# Mutating a nanobody against AA9 family lytic polysaccharide monooxygenase A

The target was AA9 family lytic polysaccharide monooxygenase A.

Target sequence: MKLTTSVALLAAAGAQAHYTFPQTDINGQLSGEWVTIRETTNHYSHGPVTDVTSDQIRCYELNPGTPAPQIATVQAGGTVTFTVDPSIQHPGPLQFYMAKAPSGQTAATFQGTGNVWFKIYEDGPSGLGTSNITWPSSGKTEVSVKIPSCIAPGDYLLRVEHIALHSASTVGGAQFYLACAQLTVTGGTGTLNTGELVAFPGAYSATDPGILFQLYWPIPTSYTNPGPAPVSC

Starting nanobody: QVQLVESGGGLVQPGGSLRLSCAASGSSLRDYFIGWYRQAPGEQRESVASMSPKGDTAYADSVKGRFTISRDNAKNTVALQMNSLKPEDTAVYYCHAFTISEDGANRYWGQGTQVTVSS

Here is the predicted structure of the unmutated complex.
Amino acid sequence: MKLTTSVALLAAAGAQAHYTFPQTDINGQLSGEWVTIRETTNHYSHGPVTDVTSDQIRCYELNPGTPAPQIATVQAGGTVTFTVDPSIQHPGPLQFYMAKAPSGQTAATFQGTGNVWFKIYEDGPSGLGTSNITWPSSGKTEVSVKIPSCIAPGDYLLRVEHIALHSASTVGGAQFYLACAQLTVTGGTGTLNTGELVAFPGAYSATDPGILFQLYWPIPTSYTNPGPAPVSC
Amino acid sequence: QVQLVESGGGLVQPGGSLRLSCAASGSSLRDYFIGWYRQAPGEQRESVASMSPKGDTAYADSVKGRFTISRDNAKNTVALQMNSLKPEDTAVYYCHAFTISEDGANRYWGQGTQVTVSS
């Protein structure tokens, strides 16, 4: 996505180059803003996390320990959609992680600390080595993920993450736009192998090849998504 | 604003050589990343050779050792010396220049010059 022709007008659009994930949509039921998603530190500014060692990399919570007002219900195999305000405006991958609340906790009380996270979705670029490298999430005003049909039923945090790579050529230059939705998942078979569980912070290094990344020159011929491989049924 | 015009394409036999040139106008290329891309029919435009403002170079694996990119800041030109040409090198070759700003890359392209390698 190219922003060059609108720079003067886009002093305001420079602010619009930043984005949030404020609402869920499940089965056509659109939530209010920050009703099912924990309000993020960037709720007003729309700016990114850049320090992968900060607690903000987990859920970007404005008020740590304060849940969103509601927990959304979704069936295993169902789709959760996040709105994007205003849109994904930078090249980079979209990833989704889940973490299951332990016995005695709900999606509202669970903090997501420790090695509890598993990845359920990632996308990546097409056209590497060419003049037309494309990223599937670019320009989207909503993003969606299917909950694994074989997941164990229960309460979960669902972490949406877009990594903006336009400034990622230096350490600390990658920009993370993320939020956590509070879910109750019903109907799953409970046979999902979650693979390696990771922690946020912990899963990422500022020097990972998918985080410290030369997007523009030399033209990239490969991309390795940060974090573990996504799990599947 | 930079305008780029390529020259030097043509028909050449396998094993032959060709030198492409790209003249820039409107702005100096001194602070630009510069390069050559090529596109065969039905294919995406792929990077062939490029150079940073500092003079560091990068080449596609398929052309390493055979092609050499150079720039002449005084003449505001970019060149691609192509040796040991193969039929697989047949394509339209595009001169490319860009800068990187806070909002991404500002990219400029020439209109292309045809290179045909045929026995």
């Amino acid at each position: 996505m190219k922003l060059t022709t609108s720079v003067a007008l886009l002093a305001a659009a420079g602010a619009q180059a930043h984005y949030t994930f404020p609402q869920t949509d499940i089965n056509g039921q659109l939530s209010g803003e920050w009703v099912t998603i924990r309000e993020t530190t960037n709720h007003y500014s729309h700016g990114p996390v850049t320090d992968v060692t900060s607690d903000q990399i987990r859920c970007y919570e404005l008020n740590p320990g304060t849940p969103a007002p509601q927990i959304a219900t979704v069936q295993a195999g169902g789709t959760v959609t996040f709105t994007v305000d205003p849109s994904i405006q930078h090249p980079g991958p979209l990833q989704f992680y889940m973490a299951k609340a332990p016995s005695g906790q709900t999606a509202a009380t669970f903090q997501g600390t420790g090695n509890v996270w598993f990845k359920i979705y990632e996308d990546g670029p097409s056209g590497l080595g060419t003049s037309n490298i494309t990223w599937p999430s670019s320009g989207k005003t909503e993003v969606s993920v299917k909950i694994p049909s074989c997941i164990a039923p229960g309460d979960y945090l669902l972490r949406v993450e877009h990594i903006a790579l336009h400034s990622a050529s230096t350490v600390g230059g990658a920009q993370f736009y993320l939020a956590c939705a509070q879910l109750t998942v019903t109907g799953g078979t409970g046979t999902l192998n979650t693979g390696e569980l990771v922690a946020f912070p912990g899963a990422y290094s500022a020097t990972d090849p998918g985080i410290l990344f030369q997007l523009y020159w030399p033209i990239p011929t490969s991309y390795t998504n940060p974090g573990p491989a996504p799990v599947s049924c | 604003q930079v305008q780029l015009v390529e020259s030097g394409g043509g028909l050449v036999q396998p094993g032959g050589s060709l030198r492409l040139s790209c003249a820039a106008s409107g702005s100096s290329l001194r602070d630009y990343f510069i390069g050559w891309y090529r596109q065969a029919p039905g294919e995406q435009r792929e990077s062939v050779a490029s150079m940073s403002p500092k003079g560091d170079t990068a080449y596609a694996d398929s052309v390493k050792g055979r092609f050499t990119i150079s720039r002449d800041n005084a003449k505001n030109t970019v060149a691609l010396q192509m040796n040991s040409l193969k039929p697989e090198d047949t394509a339209v070759y595009y001169c490319h220049a860009f800068t990187i700003s806070e909002d991404g890359a500002n990219r400029y392209w020439g209109q292309g010059t045809q290179v045909t390698v045929s026995s």

Every structure and binding effect described here was computed, and none was measured.

## Beside the target's W217 and Y216

The first mutant combined S52N and S101T (numbering is sequential along each chain). The binder's S52, in CDR2, lay against the target's W217, while S101, in CDR3, had no lasting contact with the target. With both installed, the nanobody was predicted to be a better binder than the starting design, and it became the baseline. N52 still rested on W217, and T101 remained out of contact. The larger amide may have covered the indole ring more fully than serine did, but the gain could not be assigned to either mutation. It came even though the binder's F98 lost touch with W217.

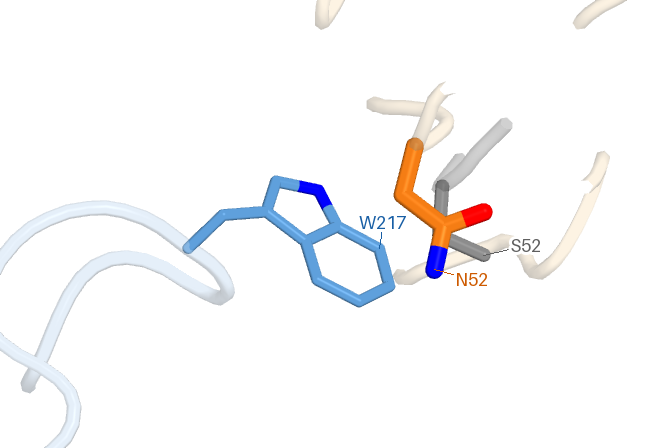
S52N beside the target's W217, with the old side chain in gray, the new one in orange and the target in blue. In every panel, a dashed line is a polar contact in that particular model; some don't hold up in repeat predictions, and the text doesn't count them.

Next came R107H, at a CDR3 arginine that only grazed the target's Y216. Following this mutation, the target was expected to be bound better than by the baseline, so H107 was carried forward. The histidine made no steady contact, and a hydrogen bond from the binder's Q44 to the target's T130 disappeared. The contacts therefore did not explain the gain, although removing a long, charged side chain may have helped CDR3 settle.

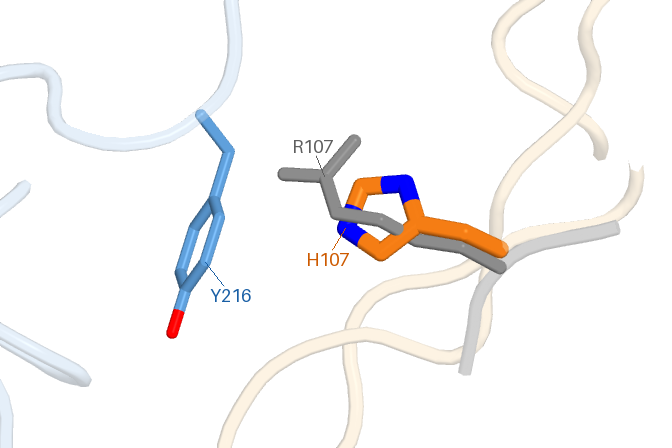
R107H, with the target's Y216.

G104S replaced a CDR3 glycine that also brushed the target's Y216. By the model's reckoning, this mutant was a weaker binder than the baseline, and G104 stayed. S104 found no stable partner, and the nanobody shifted on the target. Its D103 gained hydrogen bonds with the target's H90 and Y216 and leaned on H166. Meanwhile, framework residues Y37 and Q44 came away from the target's S131 and T130, respectively, and the binder's R45 lost its backbone-to-backbone hydrogen bond with S131. Glycine allows backbone angles that other residues resist, so serine may have reshaped the loop, trading framework contacts for less useful ones.

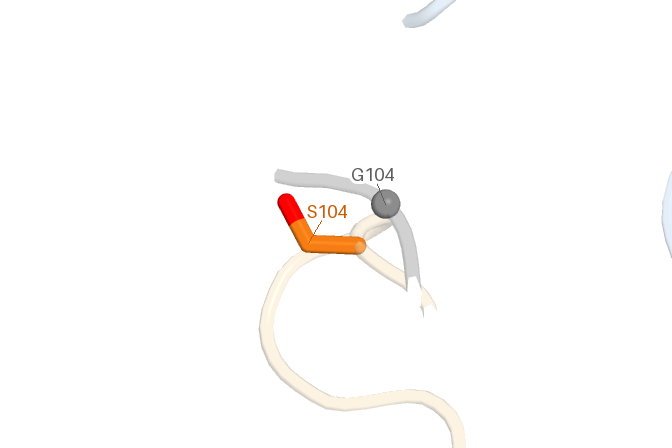
G104S, with the old binder laid onto the new pose and no target residue near enough to draw.

## CDR side chains along the target's Y216 to P218

Another mutant brought together T57E and A58Y in CDR2 and A105M in CDR3. T57 had skimmed the target's W217, A58 had sat against its P218, and A105 against its Y216. With these installed, the nanobody was predicted to be a far poorer binder, and the baseline stood. Y58 and M105 kept the partners the alanines had, while E57 held no steady contact, so the contacts gave little account of so large a loss. Bulky side chains may have fitted badly where a methyl group had been enough, or the new charge may have been unwelcome.

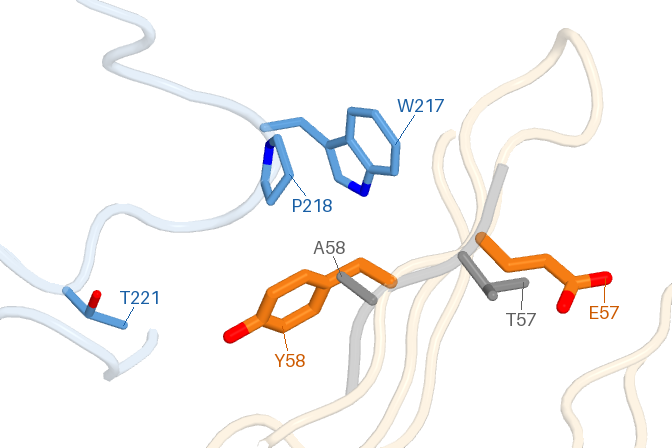
A58Y and T57E, with the target's W217, P218 and T221.

S50D, I100M and D103Q were then made together. In CDR2, S50 both touched the target's W217 and hydrogen-bonded to it. In CDR3, I100 lay on the target's Y216, and D103 just reached its H166. Following these mutations, the target was expected to be bound far worse than by the baseline, and none was kept. The mutant could not be placed with confidence, so no new contacts could be read. One plausible cause was S50D, since a carboxylate is costly to strip of water beside an aromatic ring, but the other mutations could also have contributed.

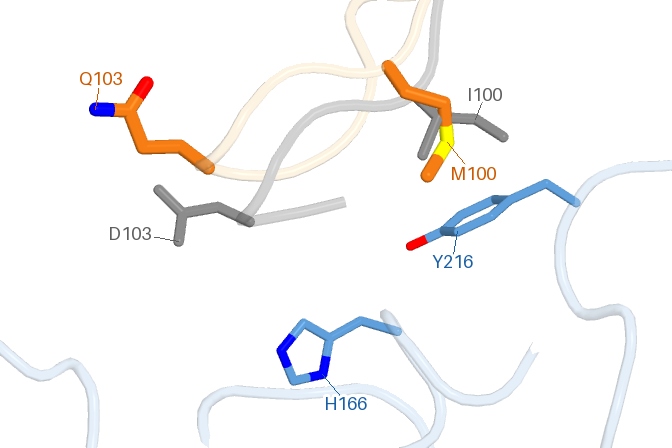
D103Q and I100M, with the mutant laid onto the earlier design's pose beside the target's H166 and Y216.

F33W changed a single CDR1 residue, whose phenyl ring pressed against the target's W217. By the model's reckoning, this mutant was a far weaker binder than the baseline, so F33 was retained. No reliable bound arrangement emerged. Because the mutation came alone, the loss could be traced to this position. Tryptophan is often treated as a conservative replacement for phenylalanine, but its larger ring system probably did not fit the space beside W217.

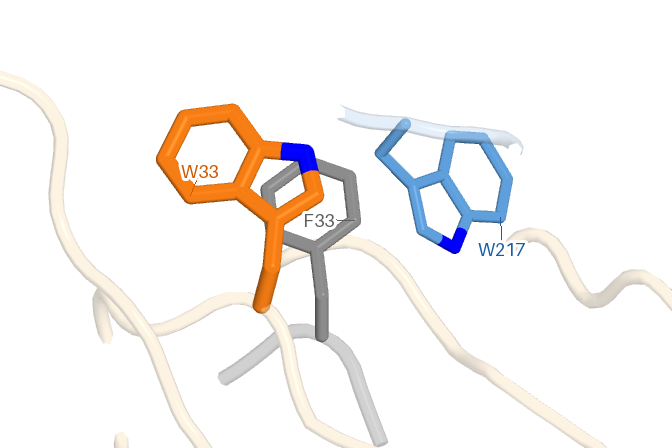
F33W, with the target's W217.

N52D was paired with E102Y. The binder's N52 had rested on the target's W217, and E102, in CDR3, had made glancing contact with the target's H166 and S167. With this pair installed, the nanobody was predicted to be a much inferior binder, and both were dropped. Its position on the target became uncertain. Aspartate has nearly the shape of asparagine, so any harm at position 52 probably came from its charge or the lost amide donor. A bulky tyrosine in CDR3 was an equally open explanation.

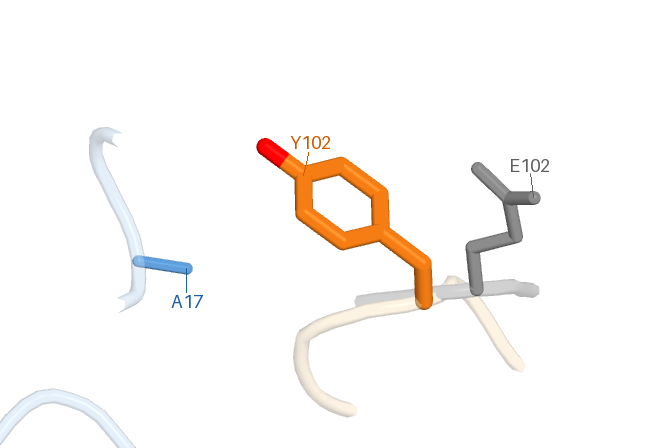
E102Y, with the target's A17.

The next mutant carried D31N in CDR1 and M51V in CDR2. D31 had no regular partner on the target, and M51 only brushed the target's W217. Following these mutations, the target was expected to be bound about as well as by the baseline, which was left unchanged. N31 stayed out of contact, and V51 touched W217 as lightly as methionine had. Both positions seemed peripheral enough to tolerate these changes, though opposing effects could have cancelled.

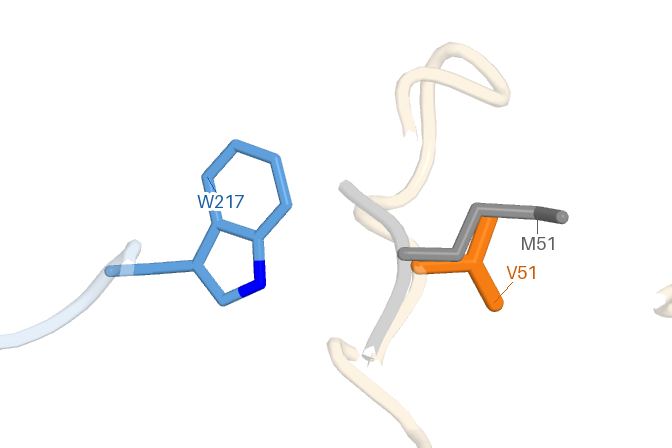
M51V, with the target's W217.

F33A, F98I and I100R altered a set of hydrophobic binder residues. F33 had met the target's W217, while F98 and I100, in CDR3, had met its Y216. In the model's estimate, this mutant bound far more weakly than the baseline, and it was set aside. There was no trustworthy pose to inspect. Removing the phenyl rings and putting a charge in place of isoleucine probably dismantled much of the nonpolar surface that received the target's aromatic pair, but the share of each mutation was unknown.

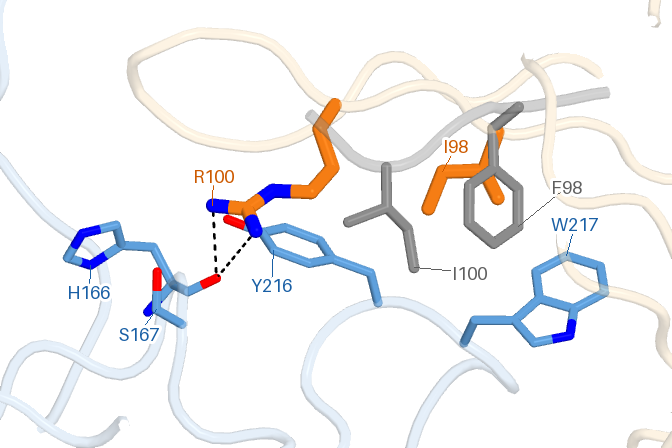
I100R and F98I, with the target's H166, S167, Y216 and W217.

F33V, F98G and D103H revisited the same phenylalanines, which lay against the target's W217 and Y216, along with the aspartate that grazed its H166. With these installed, the nanobody was predicted to be a far worse binder, and the baseline again stood. The model could not settle on a binding mode. Valine is hydrophobic but lacks a broad, flat face, and glycine has no side chain to pack. The result fitted a need for rings at binder positions 33 and 98, without isolating either or clearing D103H.

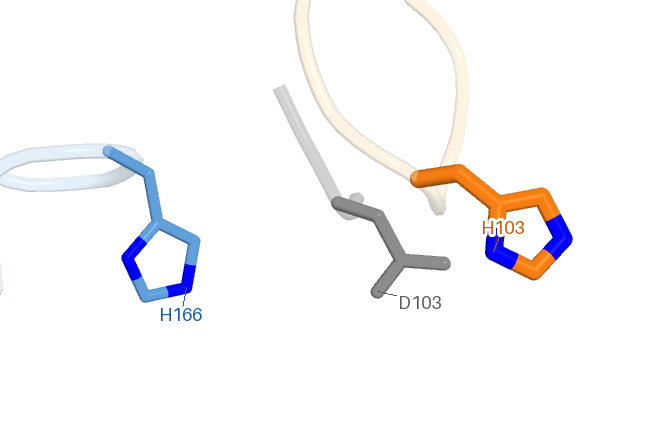
D103H, with the mutant laid onto the earlier design's pose beside the target's H166.

A58E and G104Y enlarged small binder residues, the alanine against the target's P218 and the glycine at the edge of its Y216. Following these mutations, the target was expected to be bound less well than by the baseline, so neither was adopted. E58 touched the target's W217 and P218, while Y104 lay on its P91 and hydrogen-bonded to its S138. The nanobody also moved, bringing D103 into a hydrogen bond with the target's H90 and against P91 and H166. The binder's Y37, Q44 and R45 lost the same contacts as with G104S. That repetition pointed to the loss of glycine as the likely cause of the shift, and it showed that new contacts need not repay those given up.

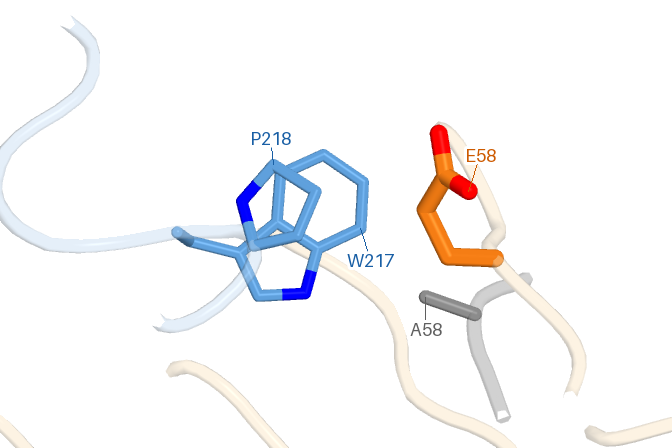
A58E, with the target's W217 and P218.

## Binder position 100 and the target's Y216

I34V, M51V and I100L were tested together. I34, in CDR1, had no persistent target contact, M51 skimmed the target's W217, and I100 sat against its Y216. By the model's reckoning, this mutant was a stronger binder than the baseline, and all its mutations were carried forward. The contacts were essentially unchanged, with V34 out of contact, V51 brushing W217 and L100 on Y216. Leucine branches farther from the backbone than isoleucine and may have matched the tyrosine ring better. M51V had made little difference alongside D31N, but an indirect benefit from I34V remained just as possible.

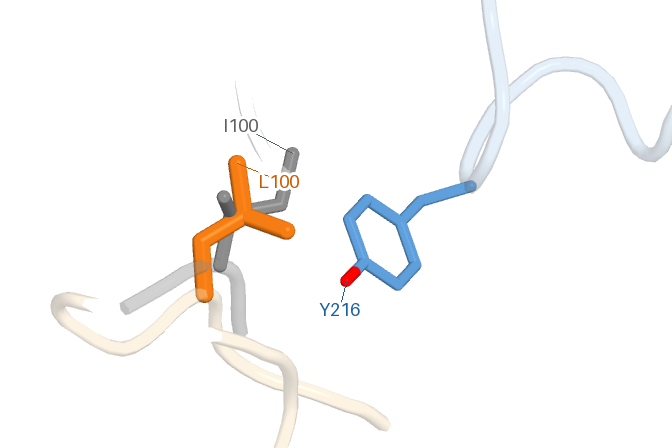
I100L, with the target's Y216.

F33W, S50R and L100F each put in a larger side chain. The binder's F33 and S50 had contacted the target's W217, with S50 also supplying a hydrogen bond, and L100 had rested on the target's Y216. With these installed, the nanobody was predicted to be far inferior to the baseline, and they were discarded. It had no dependable placement on the target. F33W alone had already caused a large predicted loss, so this mutant said little about the others, although arginine seemed likely to crowd the space serine had occupied.

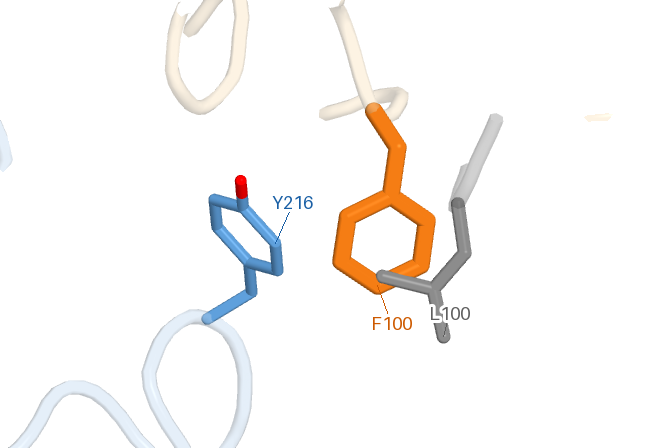
L100F, with the target's Y216.

T57A, L100D and D103N formed another mutant. The binder's T57 had lightly touched the target's W217, L100 had lain on its Y216, and D103 had grazed its A15, H90 and H166. Following these mutations, the target was expected to be bound far worse than by the baseline, which was kept. No convincing complex was obtained. L100D was the likeliest cause, because it put a charge where a nonpolar side chain had met the tyrosine ring, but it was not tested alone.

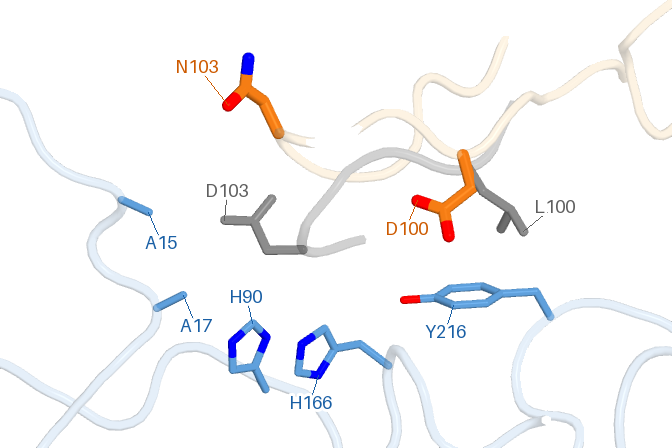
L100D and D103N, with the mutant laid onto the earlier design's pose beside the target's A15, A17, H90, H166 and Y216.

## The interface as a whole

The best design carried I34V, M51V, S52N, I100L, S101T and R107H. It was predicted to bind far better than the starting nanobody, and its interface was modelled with moderate confidence.

Final sequence: QVQLVESGGGLVQPGGSLRLSCAASGSSLRDYFVGWYRQAPGEQRESVASVNPKGDTAYADSVKGRFTISRDNAKNTVALQMNSLKPEDTAVYYCHAFTLTEDGANHYWGQGTQVTVSS

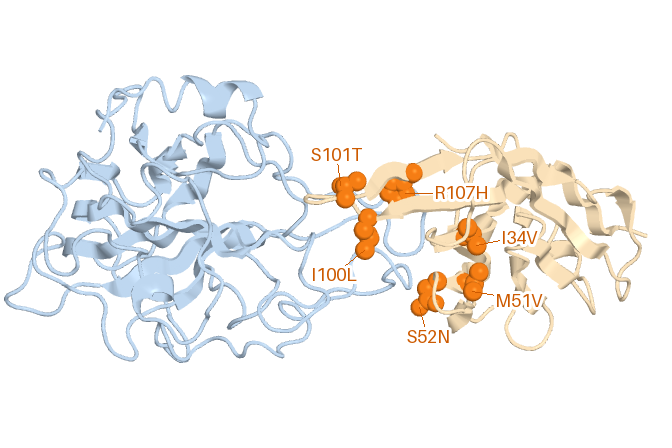
The final complex, with the target in pale blue, the binder in pale orange and the side chains that differ from the start as orange spheres.

The predictions favored a binder that surrounded the target's loop residues Y216 and W217. In the final model, the binder's F33, S50, N52, D56, A58 and F98 gathered around W217, with A58 also on the target's P218, while F98, L100 and A105 met Y216. Framework residues Y37, Q44, R45, S47 and W109 held a second patch, the target's G129 to S131, partly through backbone hydrogen bonds. These framework positions were never mutated.

On the binder, single mutations gave the clearest preferences: phenylalanine over tryptophan at 33, glycine over serine at 104, and histidine over arginine at 107. Combined mutants more tentatively favored phenylalanine at 98, leucine at 100, a small hydrogen-bonding residue at 50, a neutral amide at 52, and alanine at 58 and 105. The predictions argued against adding charge or much bulk beside the target's aromatic pair, removing the rings that met it, or gaining CDR3 contacts at the expense of the framework patch.